Reading the interface of a minibinder for a P-II nitrogen regulator

The starting design is an 80-residue minibinder that lays one strand and one helix against a bacterial P-II family nitrogen regulator. Every structure and outcome here is computed, and nothing has been measured.

Target sequence: MAGLSRIEIICDMSKFQTLKRCLSESDLRVGGMTFTQVLGCGIEKGTKEYEVDENYEMELLPKIQVAVVVDSDAVDALTQTLMKELYTGHIGDGKIFVYSLDNVIRIRTGDEGTDAL

Starting design: GPEVEVEIDEEERTAIYTKGDIEIVVTLDESLEYDAVATLDGREFSFTGILLGADPDDFEANAEEVYLFALDVAEDFKNN

Folding the sequences together gives this model.
Amino acid sequence: MAGLSRIEIICDMSKFQTLKRCLSESDLRVGGMTFTQVLGCGIEKGTKEYEVDENYEMELLPKIQVAVVVDSDAVDALTQTLMKELYTGHIGDGKIFVYSLDNVIRIRTGDEGTDAL
Amino acid sequence: GPEVEVEIDEEERTAIYTKGDIEIVVTLDESLEYDAVATLDGREFSFTGILLGADPDDFEANAEEVYLFALDVAEDFKNN
């Protein structure tokens, strides 16, 4: 049995519809997903030197973060699909984070690994 | 089509929505931080975040906004 991986996708909230459709159309073994609305820091504006200039302001941009655990054998296909469907070539296309997992434990049942999904 | 059933408990700041075989439980605190769980065919979808620009005194409207966000996801998975 292949191991498990956690995939995190973070992108502009404007890509939410594309992202959720990609995930729903992927024929992956998924026990569930987590969607988190977050704010990400944007590009800094103003001067570079704090000691002589006014405070710069961070630009906080709305992002959607999605996390899912999949069989590690599915990672390449999933990431390839996500890259294809989310790509515009502009800032905001997002990032995909892939984590190899040693284990998953469902607290309620004590189930482990794939059975915990 | 299936009609939405809603149970609201403002003291516990929880709203439970049922639309056909989709159940969505929303919890929303006074700081507008929310959690929601959508359940469909044994699959769970979890949602967290903060409602920005919402009126914190209008629990029902705020809970409905979270519900609609979660429902959009659950319906996509139901139809695919």

The binder's fifth strand pairs with the target's backbone, with Glu44, Ser46 and Thr48 hydrogen bonding along target Met33, Phe35 and Gln37. On the binder's helix, Phe69, Val73 and Phe77 cover a nonpolar patch that includes target Phe16, Leu23, Met33 and Phe35, while the binder's Asp72 and Asp76 form salt bridges with target Lys20. Each trial makes replacements in the running best, initially this design.

What does S46Y+F69H do? Ser46 pairs with the backbone of target Met33 and Phe35, and Phe69 rests against target Met13, Phe16 and Gln37.

Prediction: The pair is expected to hurt badly, and no reliable pose emerges. Histidine may be too polar for this patch, though the bulky tyrosine could share the blame.

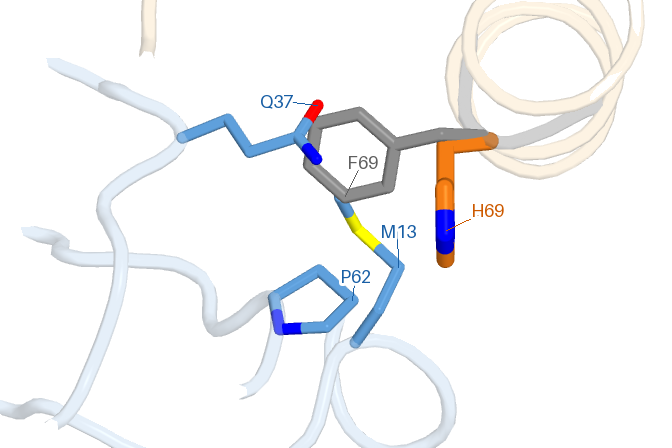
F69H near target Met13, Gln37 and Pro62, with the old binder laid onto the new pose, the old side chain gray, the new one orange and target residues blue. Only one of the repeated predictions is pictured each time, with dashes for its possible hydrogen bonds; a bond that most other predictions lack is treated as absent in the text.

How does F45V fare? Phe45, on the pairing strand, only grazes target Met33 and Phe35.

Prediction: It is predicted to impair binding, and the binder's placement becomes uncertain. Such light contacts explain little, but shrinking the ring may leave unfilled space.

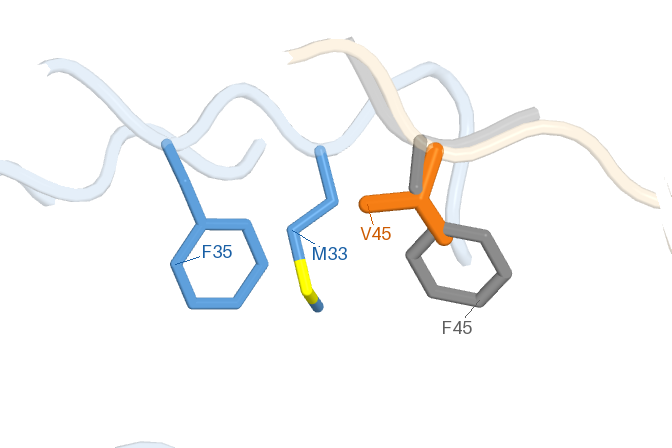
F45V beside target Met33 and Phe35.

What follows from S46E+D76E? Besides pairing backbones, Ser46 touches target Thr34, while Asp76 on the helix forms a salt bridge with target Lys20.

Prediction: This is expected to help, and it becomes the running best. Glu46 keeps serine's contacts. Glu76 retains the salt bridge, reaches target Arg21 and hydrogen bonds to target Ser24. Its extra length plausibly suits this polar rim, although neither replacement is tested alone.

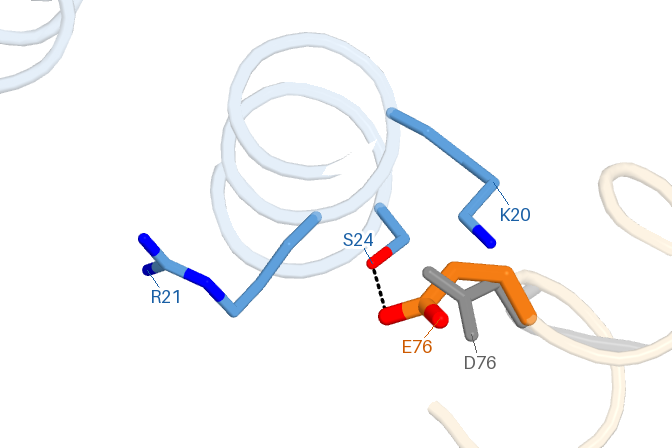
D76E with target Lys20, Arg21 and Ser24.

What about F45N+F69Y? Phe45 now lies against target Met33, and Phe69 against target Phe16 and Gln37.

Prediction: Together they are predicted to impair binding severely, leaving no dependable pose. Both add polar groups that may be costly to bury among nonpolar side chains.

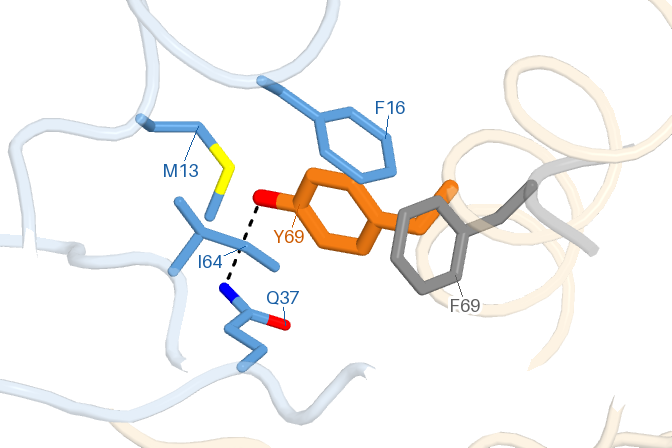
F69Y with target Met13, Phe16, Gln37 and Ile64.

How does the design take E44N+G49L+F69H+V73Q? On the strand, Glu44 pairs with target Met33 and Gly49 brushes target Gln37. On the helix, Phe69 and Val73 share target Phe16, with Val73 also touching target Lys20 and Phe35.

Prediction: The set is expected to hurt greatly, and the binder cannot be placed reliably. Making two nonpolar helix contacts polar is a likely cause, but the four effects cannot be separated.

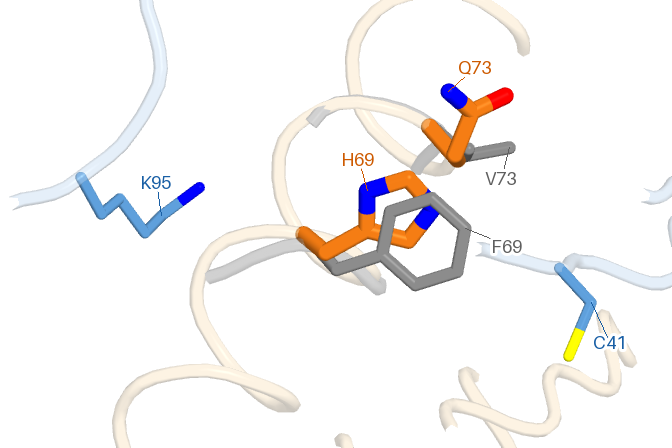
V73Q and F69H near target Cys41 and Lys95, with the old binder laid onto the new pose.

What happens with the larger side chains of G49Y+L52W? Gly49 and the loop residue Leu52 only skim target Gln37 and Leu39, respectively.

Prediction: They are predicted to impair binding. Tyr49 and Trp52 do settle against those target residues, but the binder's Tyr34 loses its hydrogen bond and packing with target Gln37. The new contacts may be worth less than those they displace.

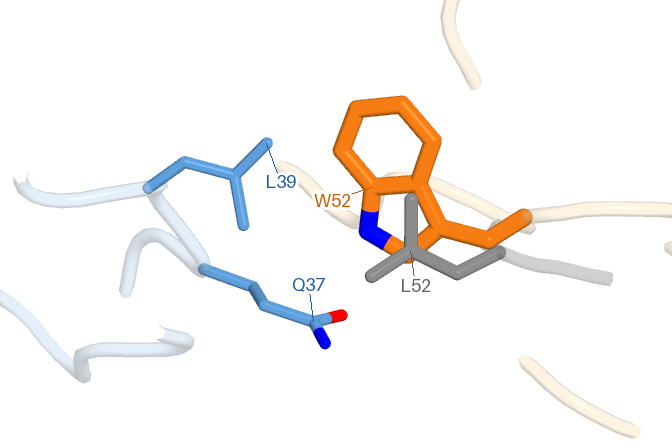
L52W beside target Gln37 and Leu39.

And the smaller side chains of Y34S+F47V? Tyr34, on the fourth strand, hydrogen bonds to target Gln37, and Phe47, on the fifth, leans on target Phe35.

Prediction: This pair is expected to hurt. Ser34 makes no lasting contact and Val47 hardly reaches target Phe35, suggesting that one or both are too short.

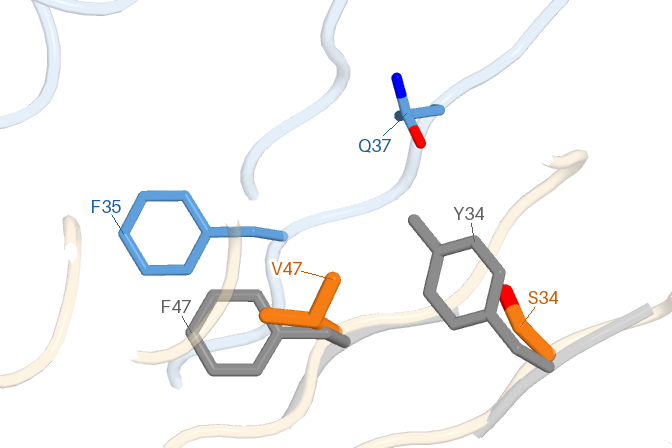
F47V and Y34S with target Phe35 and Gln37.

What does V73T do, exchanging a methyl group for a hydroxyl? Val73 sits among target Phe16, Lys20 and Phe35.

Prediction: It is predicted to impair binding sharply, with no trustworthy pose. The two side chains have similar shapes, so the hydroxyl is probably poorly accommodated in the present packing.

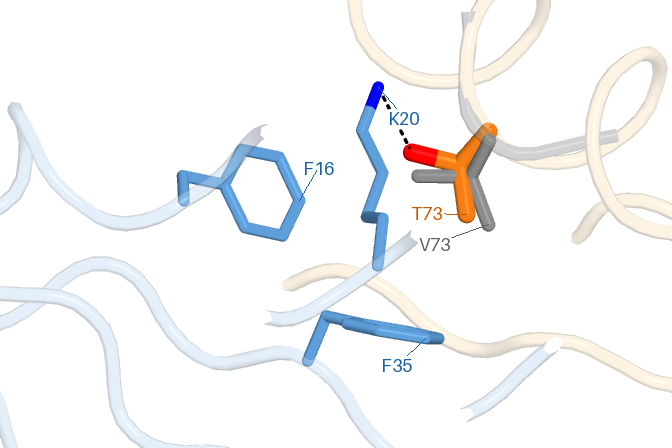
V73T among target Phe16, Lys20 and Phe35.

Where does F45Y+E76S lead? Phe45 touches target Met33, and Glu76 engages target Lys20, Arg21 and Ser24.

Prediction: The combination is expected to hurt, and the pose is uncertain. Serine cannot form a salt bridge, and tyrosine brings a hydroxyl to a nonpolar spot, so either could be responsible.

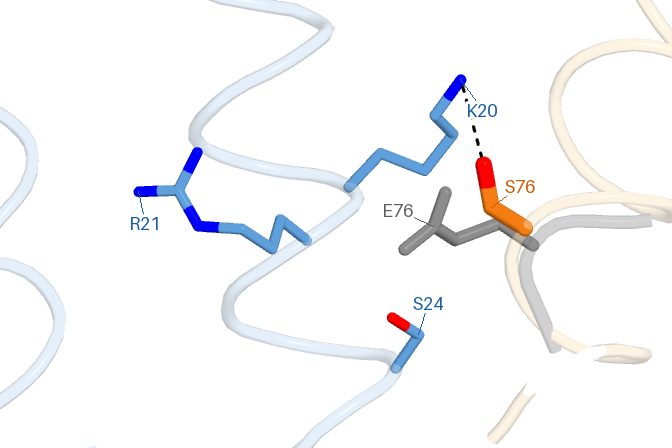
E76S with target Lys20, Arg21 and Ser24.

What is the effect of F77D? Phe77, near the end of the helix, covers target Leu23, Ser24 and Met33.

Prediction: This replacement is predicted to impair binding heavily, and no convincing complex forms. A short, charged side chain is probably a poor cover for leucine and methionine, since burying it means stripping away its water.

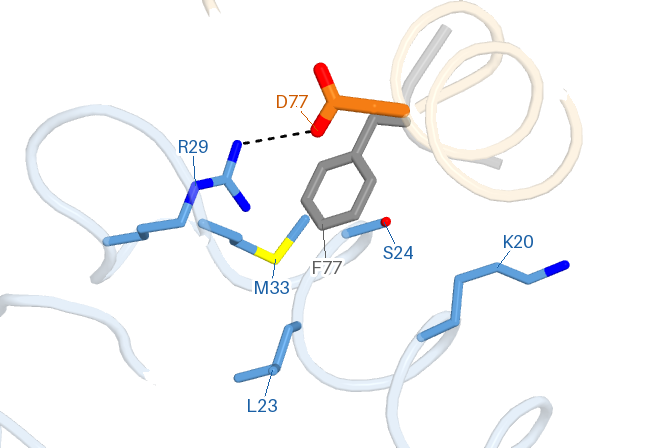
F77D with target Lys20, Leu23, Ser24, Arg29 and Met33.

How does Y34N+F69H+D72E+N80Y turn out? Tyr34 and Phe69 both touch target Gln37, Asp72 bonds to target Gln17 and Lys20, and the terminal Asn80 hydrogen bonds to target Ser24.

Prediction: These are expected to hurt a great deal, leaving the pose unresolved. Every trial containing F69H so far has fared this way, which casts suspicion on it without isolating it.

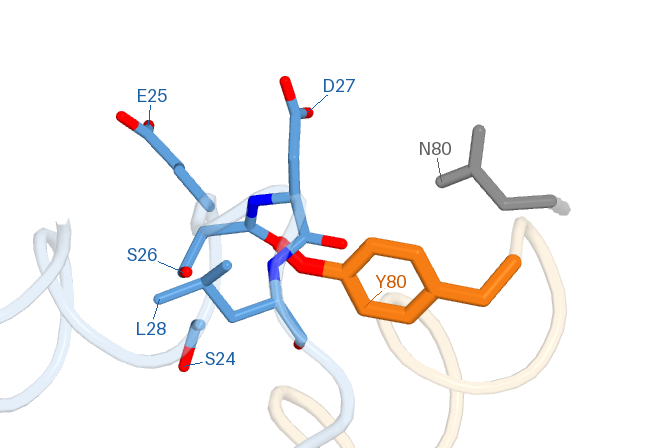
N80Y near target Ser24, Asp27 and Leu28, with the old binder laid onto the new pose.

What comes of G49L+D72Y? Gly49 lightly touches target Gln37, while Asp72 hydrogen bonds to target Gln17 and pairs its charge with target Lys20.

Prediction: They are predicted to impair binding greatly, and the binder finds no clear position. Losing the negative charge may matter, as may crowding where glycine sat.

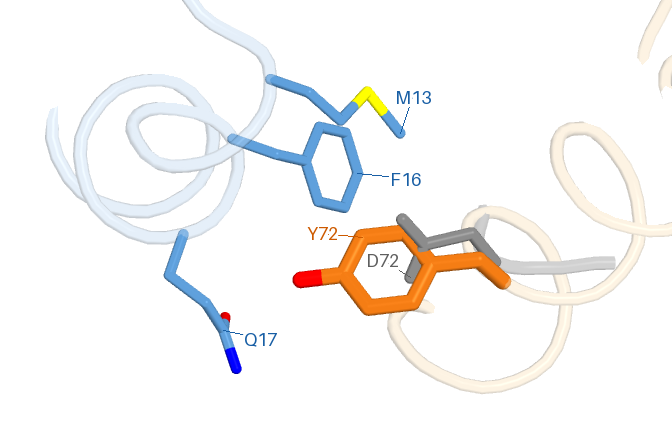
D72Y near target Met13, Phe16 and Gln17, with the old binder laid onto the new pose.

What does T48H+I50P do to the end of the pairing strand? Thr48 bonds to the backbone of target Phe35 and Gln37 and also hydrogen bonds to target Thr36. Ile50 just brushes target Gln37.

Prediction: The pair is predicted to improve binding and is carried forward. His48 keeps the backbone pairing but gives up the bond to target Thr36, and Pro50 fits against target Gln37. Proline may steady the strand's end, though its share of the gain is unknown.

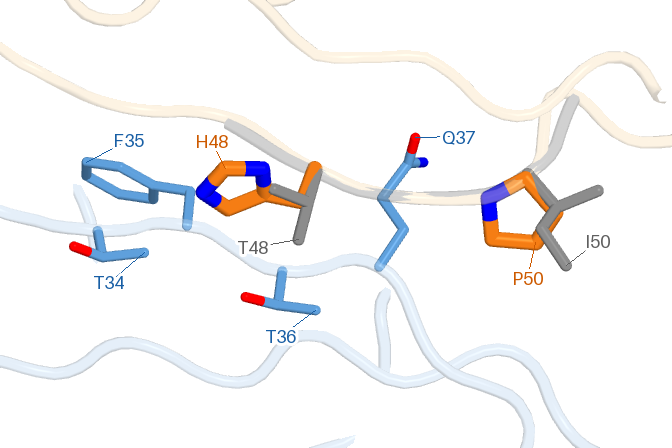
T48H and I50P along target Thr34, Phe35, Thr36 and Gln37.

How does this running best respond to F45A+V73T? Phe45 contacts target Met33, and Val73 contacts target Phe16, Lys20 and Phe35.

Prediction: The two are expected to hurt severely, with no reliable pose. A gap left by the ring and a poorly accommodated hydroxyl are plausible reasons.

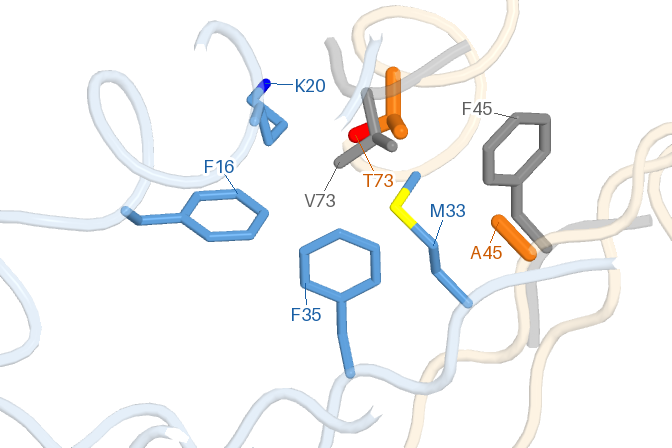
V73T and F45A with target Phe16, Lys20, Met33 and Phe35.

What about E12A+F45A+V73T+A74V? Phe45 and Val73 have the contacts just described, while Glu12 in a loop and Ala74 on the helix have no lasting contact with the target.

Prediction: This set is expected to help, and all four enter the running best. Ala45 and Val74 both meet target Val30, and Thr73 keeps valine's partners. The binder's Glu44 shifts its backbone bond from target Met33 to target Gly32, and its Arg43 reaches target Arg29. Meanwhile Glu46 lets go of target Thr34, and Asp72 of target Gln17.

Only E12A and A74V distinguish this from the previous trial, so one or both account for the reversal. Val74 is the likelier, since it touches the target and may fill space vacated by the Phe45 ring. A replacement's effect can depend on its neighbours.

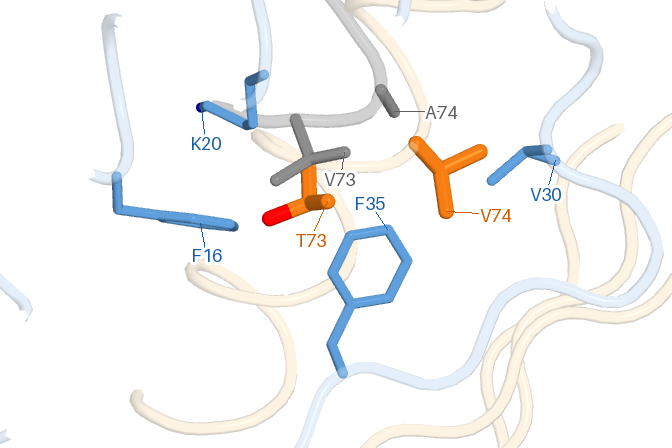
V73T and A74V with target Phe16, Lys20, Val30 and Phe35.

What happens with E46M+F47W+H48Y+D72L? Glu46 and His48 pair with the target's backbone, Phe47 touches target Phe35, and Asp72 forms a salt bridge with target Lys20.

Prediction: They are predicted to impair binding drastically, and no credible pose remains. Bulkier side chains may disturb the strand pairing, and leucine cannot keep the salt bridge.

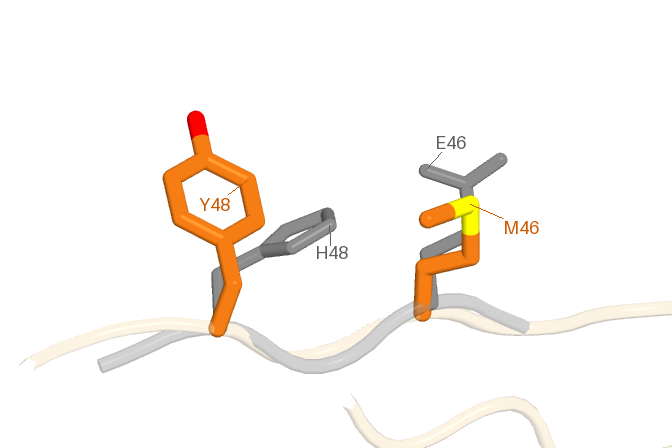
H48Y and E46M, with the old binder laid onto the new pose and no target residue near enough to draw.

What does the charge reversal E33K do? Glu33, on the binder's fourth strand, has no persistent contact with the target.

Prediction: It is predicted to improve binding and is kept. Lys33 makes no steady contact either. Elsewhere, Glu46 regains target Thr34, and Glu76 trades a backbone hydrogen bond with target Ser24 for a side-chain one. These small shifts do not clearly explain the gain, though a positive charge might suit a target that is acidic overall.

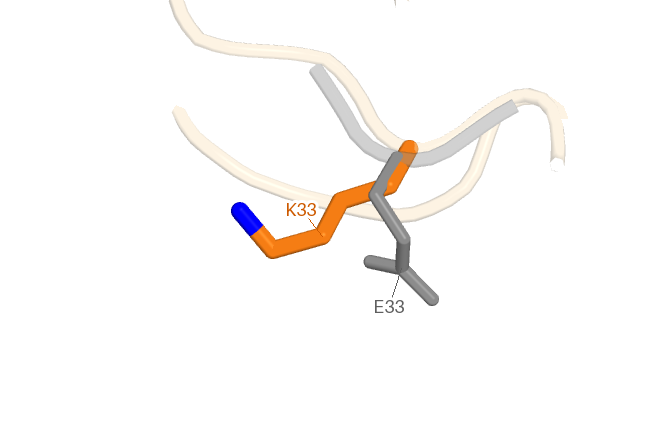
E33K, with no target residue near enough to draw.

How does E44M+E46D+F69G+D72R fare? Glu44 and Glu46 pair with the backbone of target Gly32, Met33 and Phe35. Phe69 covers target Met13, Phe16 and Gln37, and Asp72 offsets the charge of target Lys20.

Prediction: The set is expected to hurt badly, leaving the placement in doubt. Glycine removes the ring and tends to loosen helices, while arginine may repel the target's lysine.

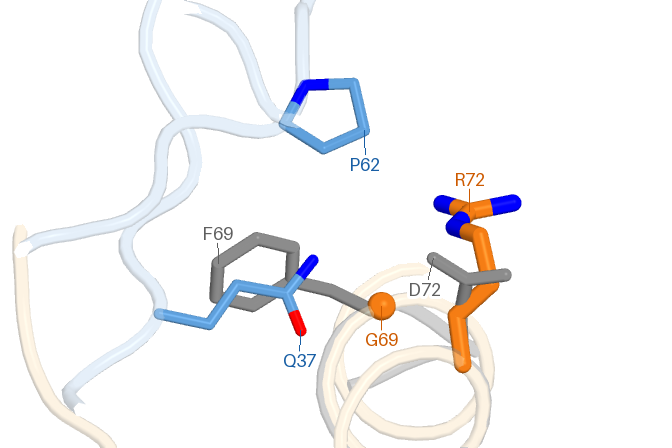
F69G and D72R near target Gln37 and Pro62, with the old binder laid onto the new pose.

What follows from E44V+E46P? Glu44 makes a backbone hydrogen bond with target Gly32, and Glu46 does so with target Met33 and Phe35.

Prediction: The pair is predicted to impair binding severely, without a dependable pose. Proline has no backbone hydrogen to donate, so it probably breaks the pairing at position 46, whereas position 50 had no such bond with the target to lose. Valine may also contribute.

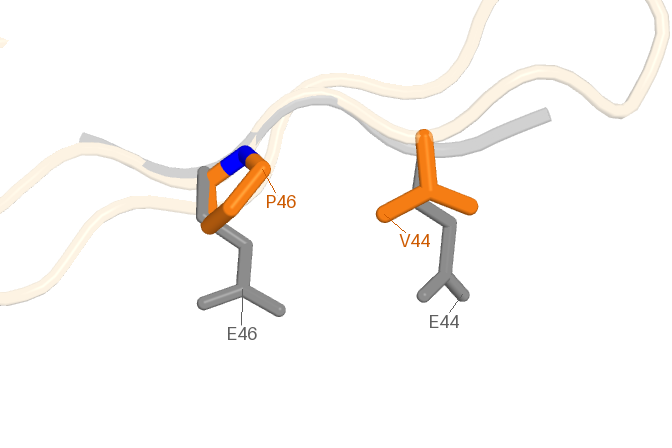
E46P and E44V, with the old binder laid onto the new pose and no target residue near enough to draw.

The overall best design carries E12A+E33K+F45A+S46E+T48H+I50P+V73T+A74V+D76E. Together these are predicted to improve binding greatly over the start, and the interface is modelled with confidence.

Final design: GPEVEVEIDEEARTAIYTKGDIEIVVTLDESLKYDAVATLDGREAEFHGPLLGADPDDFEANAEEVYLFALDTVEEFKNN

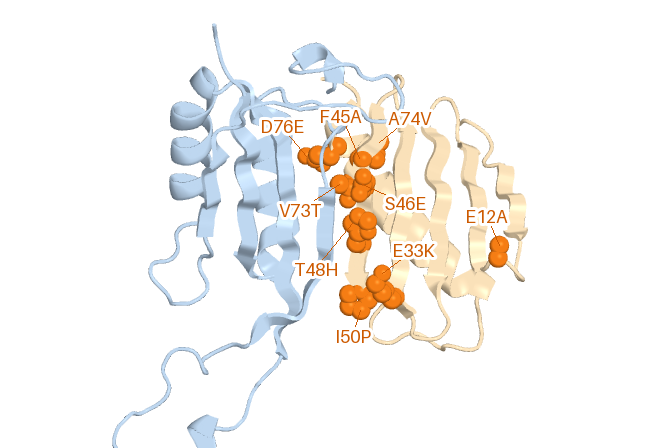
The whole final complex, with the target pale blue, the binder pale orange and side chains that differ from the start as orange spheres.

For this target, the predictions favor a binder strand whose positions 44, 46 and 48 pair with the backbone from target Gly32 to Gln37. Side chains at 46 and 48 can vary, but proline appears to suit the strand's end at 50 and not its middle. They also favor aromatic cover, with binder Phe47 on target Phe35, binder Phe69 on target Met13 and Phe16, binder Phe77 on target Leu23 and Met33, and binder Tyr34 bonding to target Gln37. Of these, only Phe77 is tested alone.

At the rim, the predictions favor acidic residues at binder positions 72 and 76 facing target Lys20, with glutamate at 76 also reaching target Ser24. Alanine at 45 and valine at 74 cover target Val30 together, and both Ala45 and Thr73 are favored only in designs that also carry Val74 and Ala12. The changes to avoid are a charge at 77, polar or tiny residues at 69, loss of the acids, added bulk around 49, and shrinking 45 or making 73 polar without adjusting the packing around them.